Swapping side chains in an antibody against a four-helix bundle

The starting design is an antibody Fv set against the helices and loops of a four-helix bundle protein from Chryseobacterium. All structures and binding outcomes here are computed, and none has been tested experimentally.

Target: MRDYKKYDTWKIAHELVKEIYTISENFPKSELFGLASQIRRAAVSIPTNIAEGCGRFTDKEFARFLDISIGSTNETEYLLLLSCDLGFTSKDKIADLNATLNLTRQKLIQLRKKLLNNN

Starting design: VH: EVQLVQSGGGLVQPGRSLRLSCTASGFTDSNNAASWVRQAPGKGLEWVGFIRIKFYSYTTEYAASVKGRFTISRDDSKSIAYLQMNSLKTEDTAVYYCTREEGIEEYWGQGTLVTVSS VL: DVVMTQSPLSLPVTPGEPASISCRSSQSIVNDDGRTVLDWYLQKPGQSPQLLIYLVSNRASGVPDRFSGSGSGTDFTLKISRVEAEDVGVYYCMQLDESLRLTFGPGTKVDIK

Modelled complex:
């Protein structure tokens, strides 16, 4: 059984989730049920699906969960862009988060590729 | 400096209409939800309703006591929020406040008295 | 709709003494991520209401640290560690839930005795 805590992409995604919670704490209270809730769910989905995939018996099944994590990474990136465009945060505050999202996506794609090539 | 300046109150007879205005200045952009709160003489605060930003297509919510009679709208090009009050009743007599939020900050207008009396 | 109650409705105080105001909701107002929109407002005589505490326990900008909020679920408390003369007025709690409807408590009048 795979240990999800040993994957670099999970470690990076876990830290990203904590940062998303921090930045969204300062969104307007009317957004607690809107954009703040949406971005938190998208971010949490990234490491959650890595962990879920680690519980699967085949590399093909694991890769399917990594596809979900990649999609959630893209959703989180979009919601950060939207949050900035709406003035709830700023480019300066999200610059490191965007870099981390890019790295997370790259590592997920690399891991997925490895899994599908191990046939 | 961020300010909300209100206008449009007064004395009206029951069954008539009145429109209140709330002009915003000093806000960074128009991505701030706007609300109306009223206070009957000698009474507590009562939420009237709010209007969301353009991203949410300016959708609105209202308190049950005013739903169907009051309409909230906004003109972002003028930085104004409106409260249209139709079919006014004596129990609508109150000071009406507008509010807006920006991040964690909340701003209130000075209040506008509406008196509904025959 | 969520009904908010406050206790006491009138609170005479002596400057320098602590004060405590309770707010209760008719149902839990905790949202899915564990956060609660439970705010406290002060309306000083002749003024518009001003935000004191947001999200249960966070002080708004410029609010002195003698004001604190706490609570969870249905029971919430505003405390003033040492009341000052400028603290007189009516204190309201307010909630916003997932229906996007706001409800205020009836208010607690704090006055110097």
């Amino acid at each position: 059984m795979r240990d999800y805590k040993k994957y670099d992409t999970w470690k990076i995604a876990h830290e990203l989730v904590k940062e998303i919670y921090t930045i969204s704490e300062n969104f307007p209270k009317s957004e607690l049920f809107g954009l703040a809730s949406q971005i938190r769910r998208a971010a949490v989905s990234i490491p959650t699906n890595i962990a879920e995939g680690c519980g699967r018996f085949t590399d093909k099944e694991f890769a399917r969960f990594l596809d979900i994590s990649i999609g959630s990474t893209n959703e989180t990136e979009y919601l950060l862009l939207l949050s900035c465009d709406l003035g709830f945060t700023s480019k300066d505050k999200i610059a490191d988060l965007n870099a981390t999202l890019n790295l997370t996506r790259q590592k997920l794609i690399q891991l997925r590729k490895k899994l599908l090539n191990n046939n | 400096e961020v300010q909300l300046v209100q206008s449009g109150g007064g004395l009206v007879q029951p069954g008539r209409s009145l429109r209140l205005s709330c002009t915003a200045s000093g806000f960074t952009d128009s991505n701030n939800a706007a609300s109306w709160v009223r206070q009957a003489p000698g009474k507590g605060l009562e939420w009237v309703g709010f209007i969301r930003i353009k991203f949410y297509s300016y959708t609105t919510e209202y308190a049950a006591s005013v739903k169907g009679r009051f309409t909230i709208s906004r003109d972002d090009s003028k930085s104004i929020a409106y409260l249209q009050m139709n079919s006014l009743k004596t129990e609508d007599t109150a000071v009406y406040y507008c509010t807006r939020e920006e991040g964690i900050e909340e701003y209130w207008g000075q209040g506008t008295l509406v008196t509904v009396s025959s | 709709d969520v009904v908010m109650t406050q206790s006491p409705l009138s609170l005479p105080v002596t400057p320098g003494e602590p004060a405590s105001i309770s707010c209760r909701s008719s149902q839990s107002i905790v949202n899915d991520d564990g956060r609660t929109v439970l705010d406290w407002y002060l309306q000083k005589p002749g003024q518009s209401p001003q935000l004191l505490i947001y999200l249960v326990s966070n002080r708004a900008s410029g609010v002195p640290d003698r004001f604190s909020g706490s609570g969870s679920g249905t029971d919430f408390t505003l405390k003033i560690s040492r009341v000052e003369a400028e603290d007189v007025g009516v204190y309201y709690c307010m909630q916003l839930d997932e229906s996007l409807r706001l409800t205020f408590g009836p208010g607690t009048k704090v006055d110097i005795k």

Numbering runs sequentially along each chain. The heavy chain reaches target Asn26, Ser30, Glu31, Leu82 and Leu86, while the light chain covers target Leu32, Phe33 and Arg40. Both form salt bridges to target Lys29. Each design is built on and compared with the reference, meaning the best so far.

1. Q: Proline in place of heavy-chain Ile104 makes a better binder. Agree or disagree? A: Disagree; predicted binding is about equal. Either side chain rests against target Asn26, so proline seems to do the same job in CDR-H3. The starting design remains the reference.

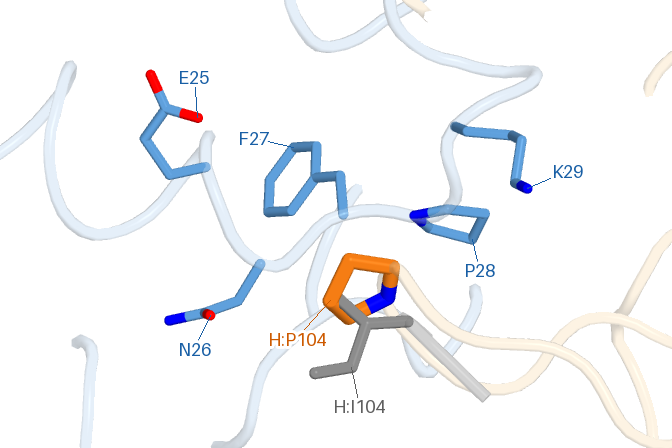
Heavy-chain Ile104 (gray) and its proline replacement (orange), with target Glu25 through Lys29 (blue). The close-ups each come from a single predicted structure, whose polar contacts are dashed; some don't hold up in repeat predictions, and the text doesn't count them.

2. Q: What happens with tyrosine in place of heavy-chain Arg52 and serine in place of heavy-chain Glu101? A: Predicted binding gets far weaker. The tyrosine hydrogen-bonds to the backbone of target Ser30, but the short serine loses glutamate's contacts with target Pro28 and Ser30. Light-chain Asp33 also loses its salt bridge to target Arg40. These losses probably outweigh the gain, and both swaps are dropped.

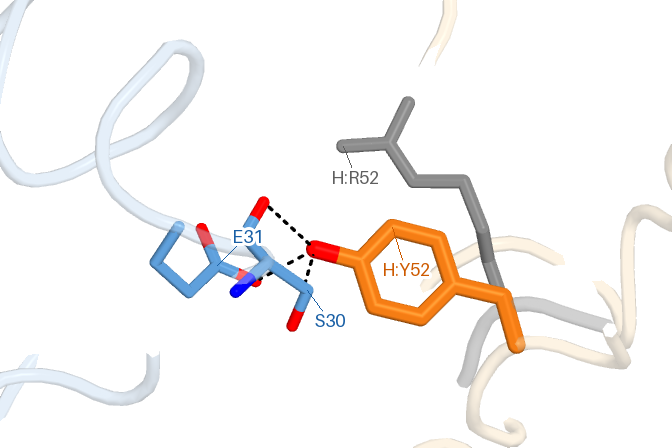
Tyrosine in place of heavy-chain Arg52, with target Ser30 and Glu31.

3. Q: Does serine in place of light-chain Asn31 make a poorer binder? A: No, a better one is predicted. Both residues lie against target Phe33. The smaller serine may let CDR-L1 settle closer: light-chain Arg35 now hydrogen-bonds to the backbone of target Leu32, and light-chain Val37 reaches target Phe33. This becomes the reference.

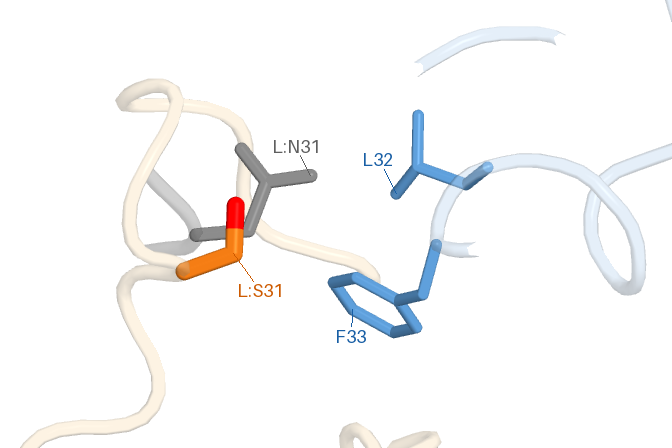
Serine in place of light-chain Asn31, with target Leu32 and Phe33.

4. Q: Would tyrosine in place of heavy-chain Asp29 and glycine in place of light-chain Leu100 mature affinity? A: No, modelled affinity erodes. The tyrosine meets target Gly87, but glycine has no side chain to replace leucine against target Ser30, and heavy-chain Asn31 loses its packing against target Leu86. Neither swap is kept.

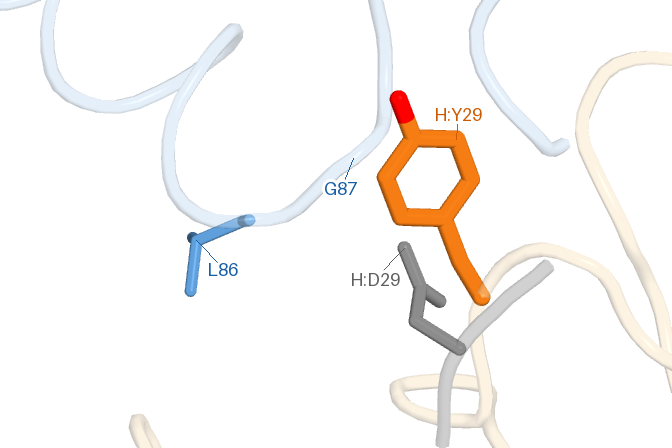
Tyrosine in place of heavy-chain Asp29, with target Leu86 and Gly87.

5. Q: Which direction does binding move with leucine in place of heavy-chain Glu106? A: Downward, by prediction. Uncharged leucine cannot keep the salt bridge to target Lys29. A new hydrogen bond from the backbone of heavy-chain Ile104 to that lysine apparently fails to compensate. Glutamate stays.

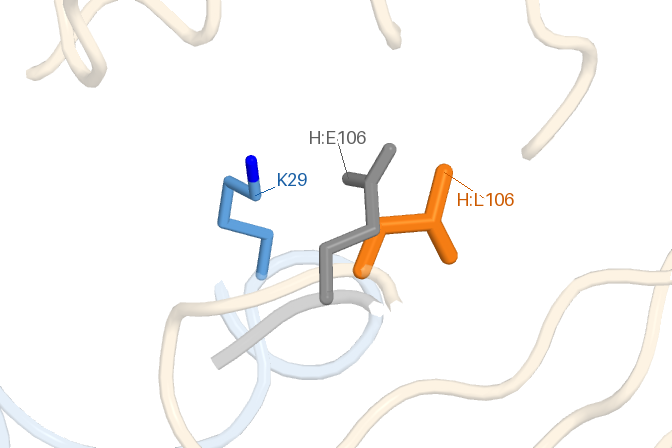
Leucine in place of heavy-chain Glu106, with target Lys29.

6. Q: Is binding compromised by the heavy-chain swaps of threonine in place of Ile53, tyrosine in place of Phe55 and isoleucine in place of Tyr56? A: Yes, predicted binding falls sharply. The new tyrosine still covers target Leu82 and Leu86, but threonine loses a faint contact with target Phe88. The new isoleucine neither hydrogen-bonds to target Glu31 nor presses against it, plausibly a cost, though the swaps cannot be separated. All are dropped.

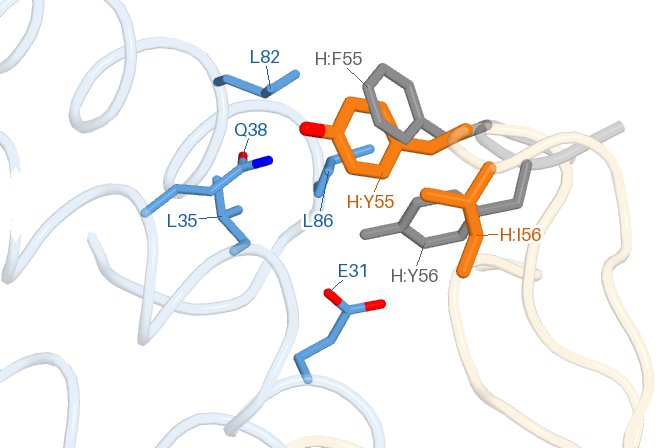
Tyrosine and isoleucine in place of heavy-chain Phe55 and Tyr56, with target Glu31, Leu82 and Leu86.

7. Q: Leucine in place of heavy-chain Ala33, with proline in place of heavy-chain Ile104, makes a better binder. Agree or disagree? A: Agree, it is predicted to bind better. Leucine only grazes target Ser30, as alanine does, and proline stays against target Asn26, so the contacts offer no explanation. Proline's neutral showing in design 1 hints that leucine matters. This is the new reference.

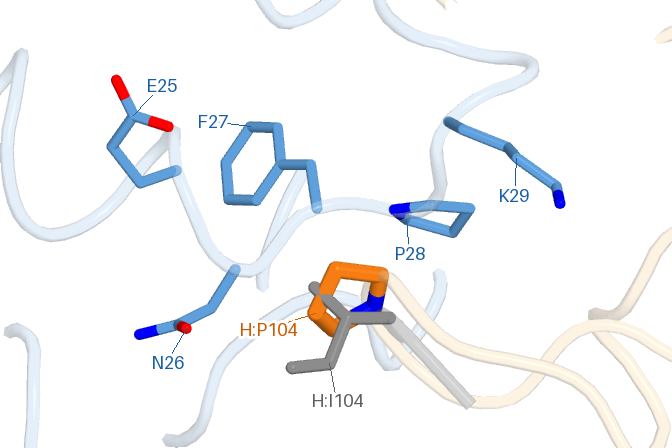
Proline in place of heavy-chain Ile104, with target Glu25 through Lys29.

8. Q: What happens with glutamine in place of both light-chain Asp33 and Asp39? A: Predicted binding is roughly unchanged. Light-chain Gln33 gains hydrogen bonds to target Ser37. Target Lys29 loses its bonds to light-chain Asp39 and Tyr41 but gains a salt bridge to heavy-chain Glu101, so the changes may cancel. The reference stands.

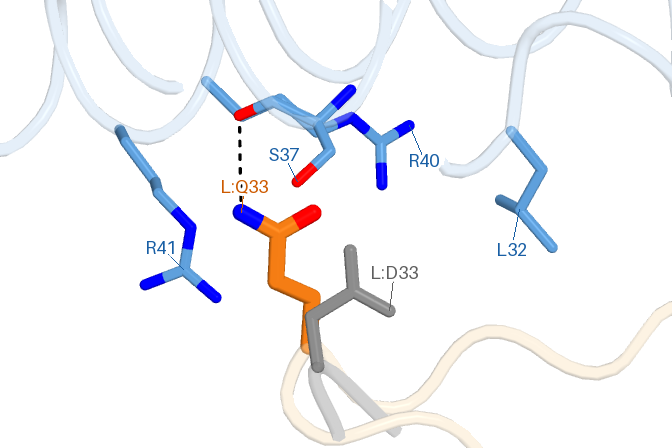
Glutamine in place of light-chain Asp33, with target Ser37 and Arg40.

9. Q: Is the binder poorer with asparagine in place of heavy-chain Asp29, phenylalanine in place of heavy-chain Ile53 and glycine in place of light-chain Val37? A: No, it is computed to be better. Asparagine, like aspartate, merely brushes the target, while phenylalanine makes a fuller, aromatic contact with target Phe88. Glycine gives up valine's packing but may make room, as light-chain Ile29 and Ser31 now reach target Phe33 and Leu32, respectively. The three share the credit and enter the reference.

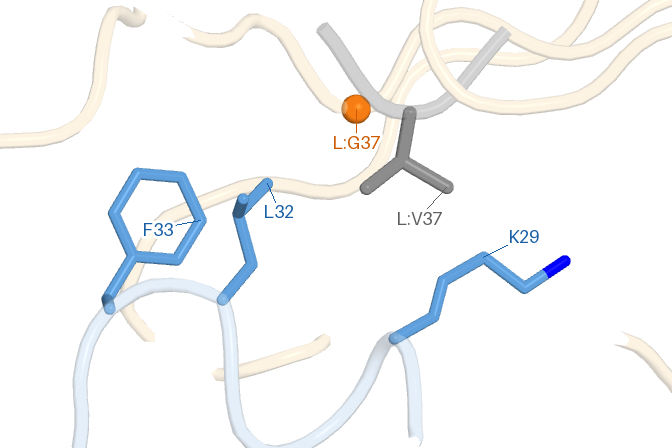
Glycine in place of light-chain Val37, with target Lys29, Leu32 and Phe33.

10. Q: Would threonine in place of light-chain Glu98 mature affinity? A: No, modelled affinity stays flat. Both lean on target Phe33, a contact that apparently needs no charge. Glutamate stays.

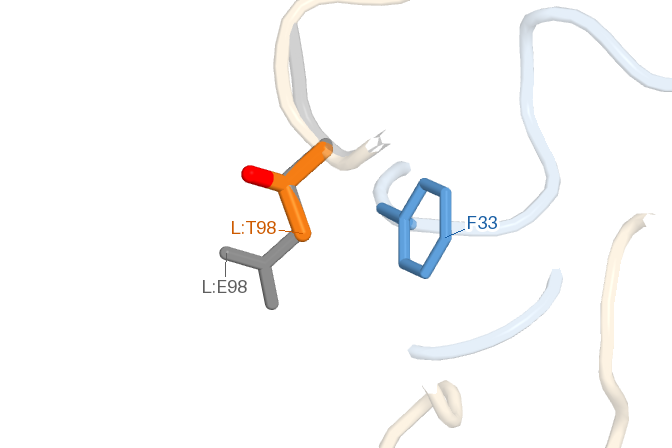
Threonine in place of light-chain Glu98, with target Phe33.

11. Q: Which way does binding move with asparagine in place of heavy-chain Ser30, alanine in place of light-chain Gly37 and tryptophan in place of light-chain Leu102? A: Nowhere much, by prediction. None of the new side chains does more than skim the target. Light-chain Leu96 loses contact with target Leu32 and Phe33, at no evident net cost. The reference is unchanged.

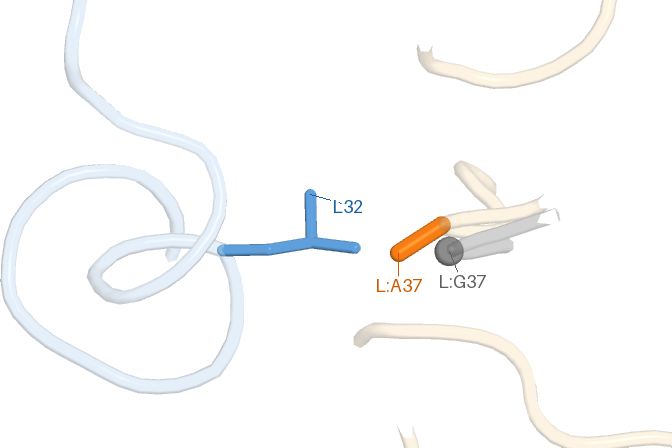
Alanine in place of light-chain Gly37, with target Leu32.

12. Q: Do serine in place of light-chain Arg35 and glutamate in place of light-chain Asp39 compromise binding? A: Yes, predicted binding suffers. Glutamate keeps the salt bridge to target Lys29. Serine replaces a like-charge pairing with a hydrogen bond to target Arg40, but sacrifices arginine's packing against target Leu32 and Arg40, which may matter more. A salt bridge between heavy-chain Arg52 and target Glu31 also disappears. Both swaps are dropped.

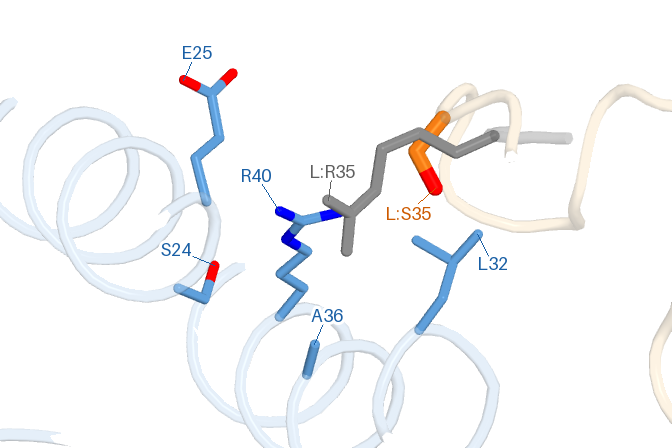
Serine in place of light-chain Arg35, with target Leu32 and Arg40.

13. Q: Asparagine in place of light-chain Asp32 makes a better binder. Agree or disagree? A: Disagree; expected binding is about equal. Either residue only brushes target Ser37, so the charge probably matters little. Aspartate stays.

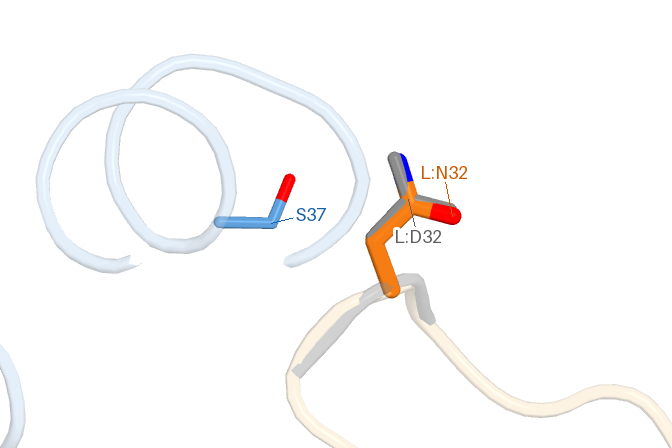
Asparagine in place of light-chain Asp32, with target Ser37.

14. Q: What happens with isoleucine back in place of heavy-chain Pro104? A: Predicted binding hardly changes. Contact with target Asn26 persists, and the tie again points to heavy-chain Leu33 as the useful swap in design 7. Proline stays.

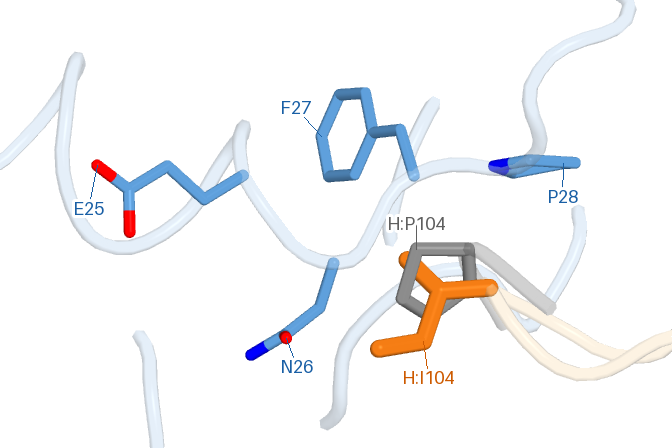
Isoleucine in place of heavy-chain Pro104, with target Glu25 through Pro28.

15. Q: Is the binder poorer with tyrosine in place of heavy-chain Phe53, threonine in place of light-chain Asp33 and glutamate in place of light-chain Leu100? A: Yes, it is predicted to be poorer. Tyrosine stays against target Phe88 and adds a hydrogen bond to target Glu31. However, threonine forfeits the salt bridge to target Arg40, glutamate loses leucine's contact with target Ser30, and heavy-chain Arg52 no longer pairs with target Glu31. None is kept.

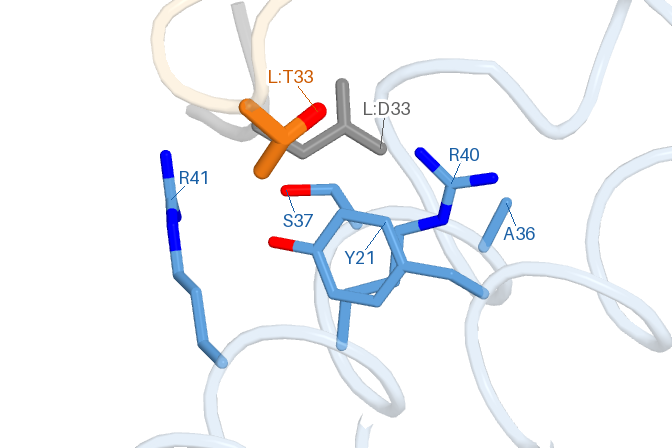
Threonine in place of light-chain Asp33, with target Tyr21, Ser37, Arg40 and Arg41.

16. Q: Would histidine in place of heavy-chain Glu101 and leucine in place of heavy-chain Gly103 mature affinity? A: No, modelled affinity declines. Histidine meets target Pro28 and leucine covers target Asn26 through Pro28, but glutamate's hydrogen bonds to target Ser30 vanish, as does the salt bridge to target Glu31. Added bulk seems a poor exchange for these polar bonds. The reference holds.

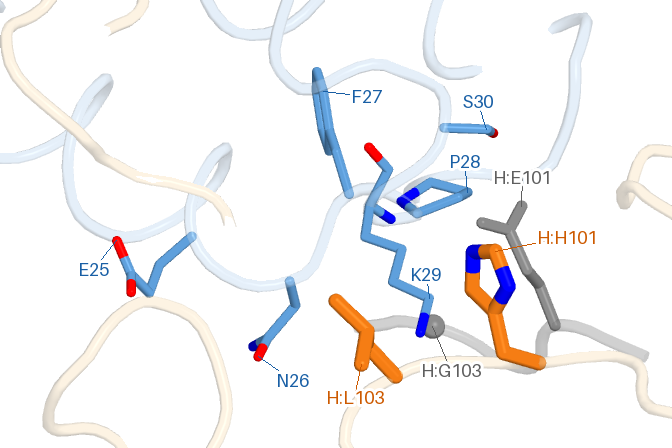
Histidine and leucine in place of heavy-chain Glu101 and Gly103, with target Glu25 through Ser30.

Design 9 is the best overall, with a confidently modelled interface and far better predicted binding than the start. It carries heavy-chain Asn29, Leu33, Phe53 and Pro104, and light-chain Ser31 and Gly37.

Final design: VH: EVQLVQSGGGLVQPGRSLRLSCTASGFTNSNNLASWVRQAPGKGLEWVGFIRFKFYSYTTEYAASVKGRFTISRDDSKSIAYLQMNSLKTEDTAVYYCTREEGPEEYWGQGTLVTVSS VL: DVVMTQSPLSLPVTPGEPASISCRSSQSIVSDDGRTGLDWYLQKPGQSPQLLIYLVSNRASGVPDRFSGSGSGTDFTLKISRVEAEDVGVYYCMQLDESLRLTFGPGTKVDIK

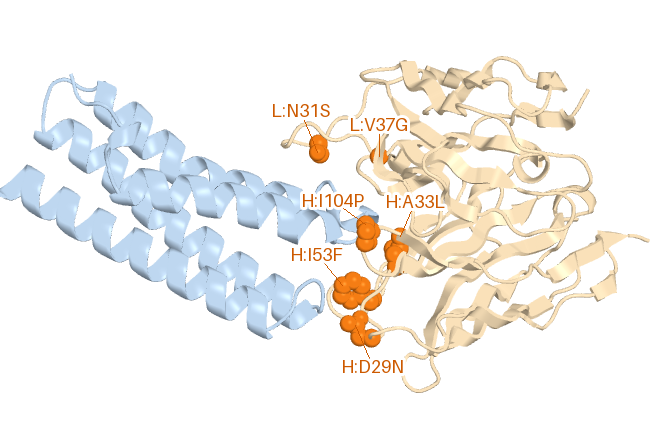
The final complex, with the target pale blue, the binder pale orange and side chains that differ from the start as orange spheres.

The predictions favor complementary charges: heavy-chain Glu106 and light-chain Asp39 at target Lys29, light-chain Asp33 at target Arg40, and heavy-chain Arg52 at target Glu31. Heavy-chain Glu106 has the clearest support, while the two aspartates can give way together to glutamine. Hydrogen bonds from heavy-chain Glu101 and Tyr56 to target Ser30 and Glu31 also appear valuable.

For packing, they favor aromatic rings at heavy-chain 53 and 55 against target Phe88, Leu82 and Leu86, leucines at heavy-chain 33 and light-chain 100 beside target Ser30, and small residues at light-chain 31 and 37 near target Leu32 and Phe33. They argue against removing the heavy-chain polar partners, shortening light-chain Arg35 or replacing light-chain Leu100, although most of those warnings come from combined swaps.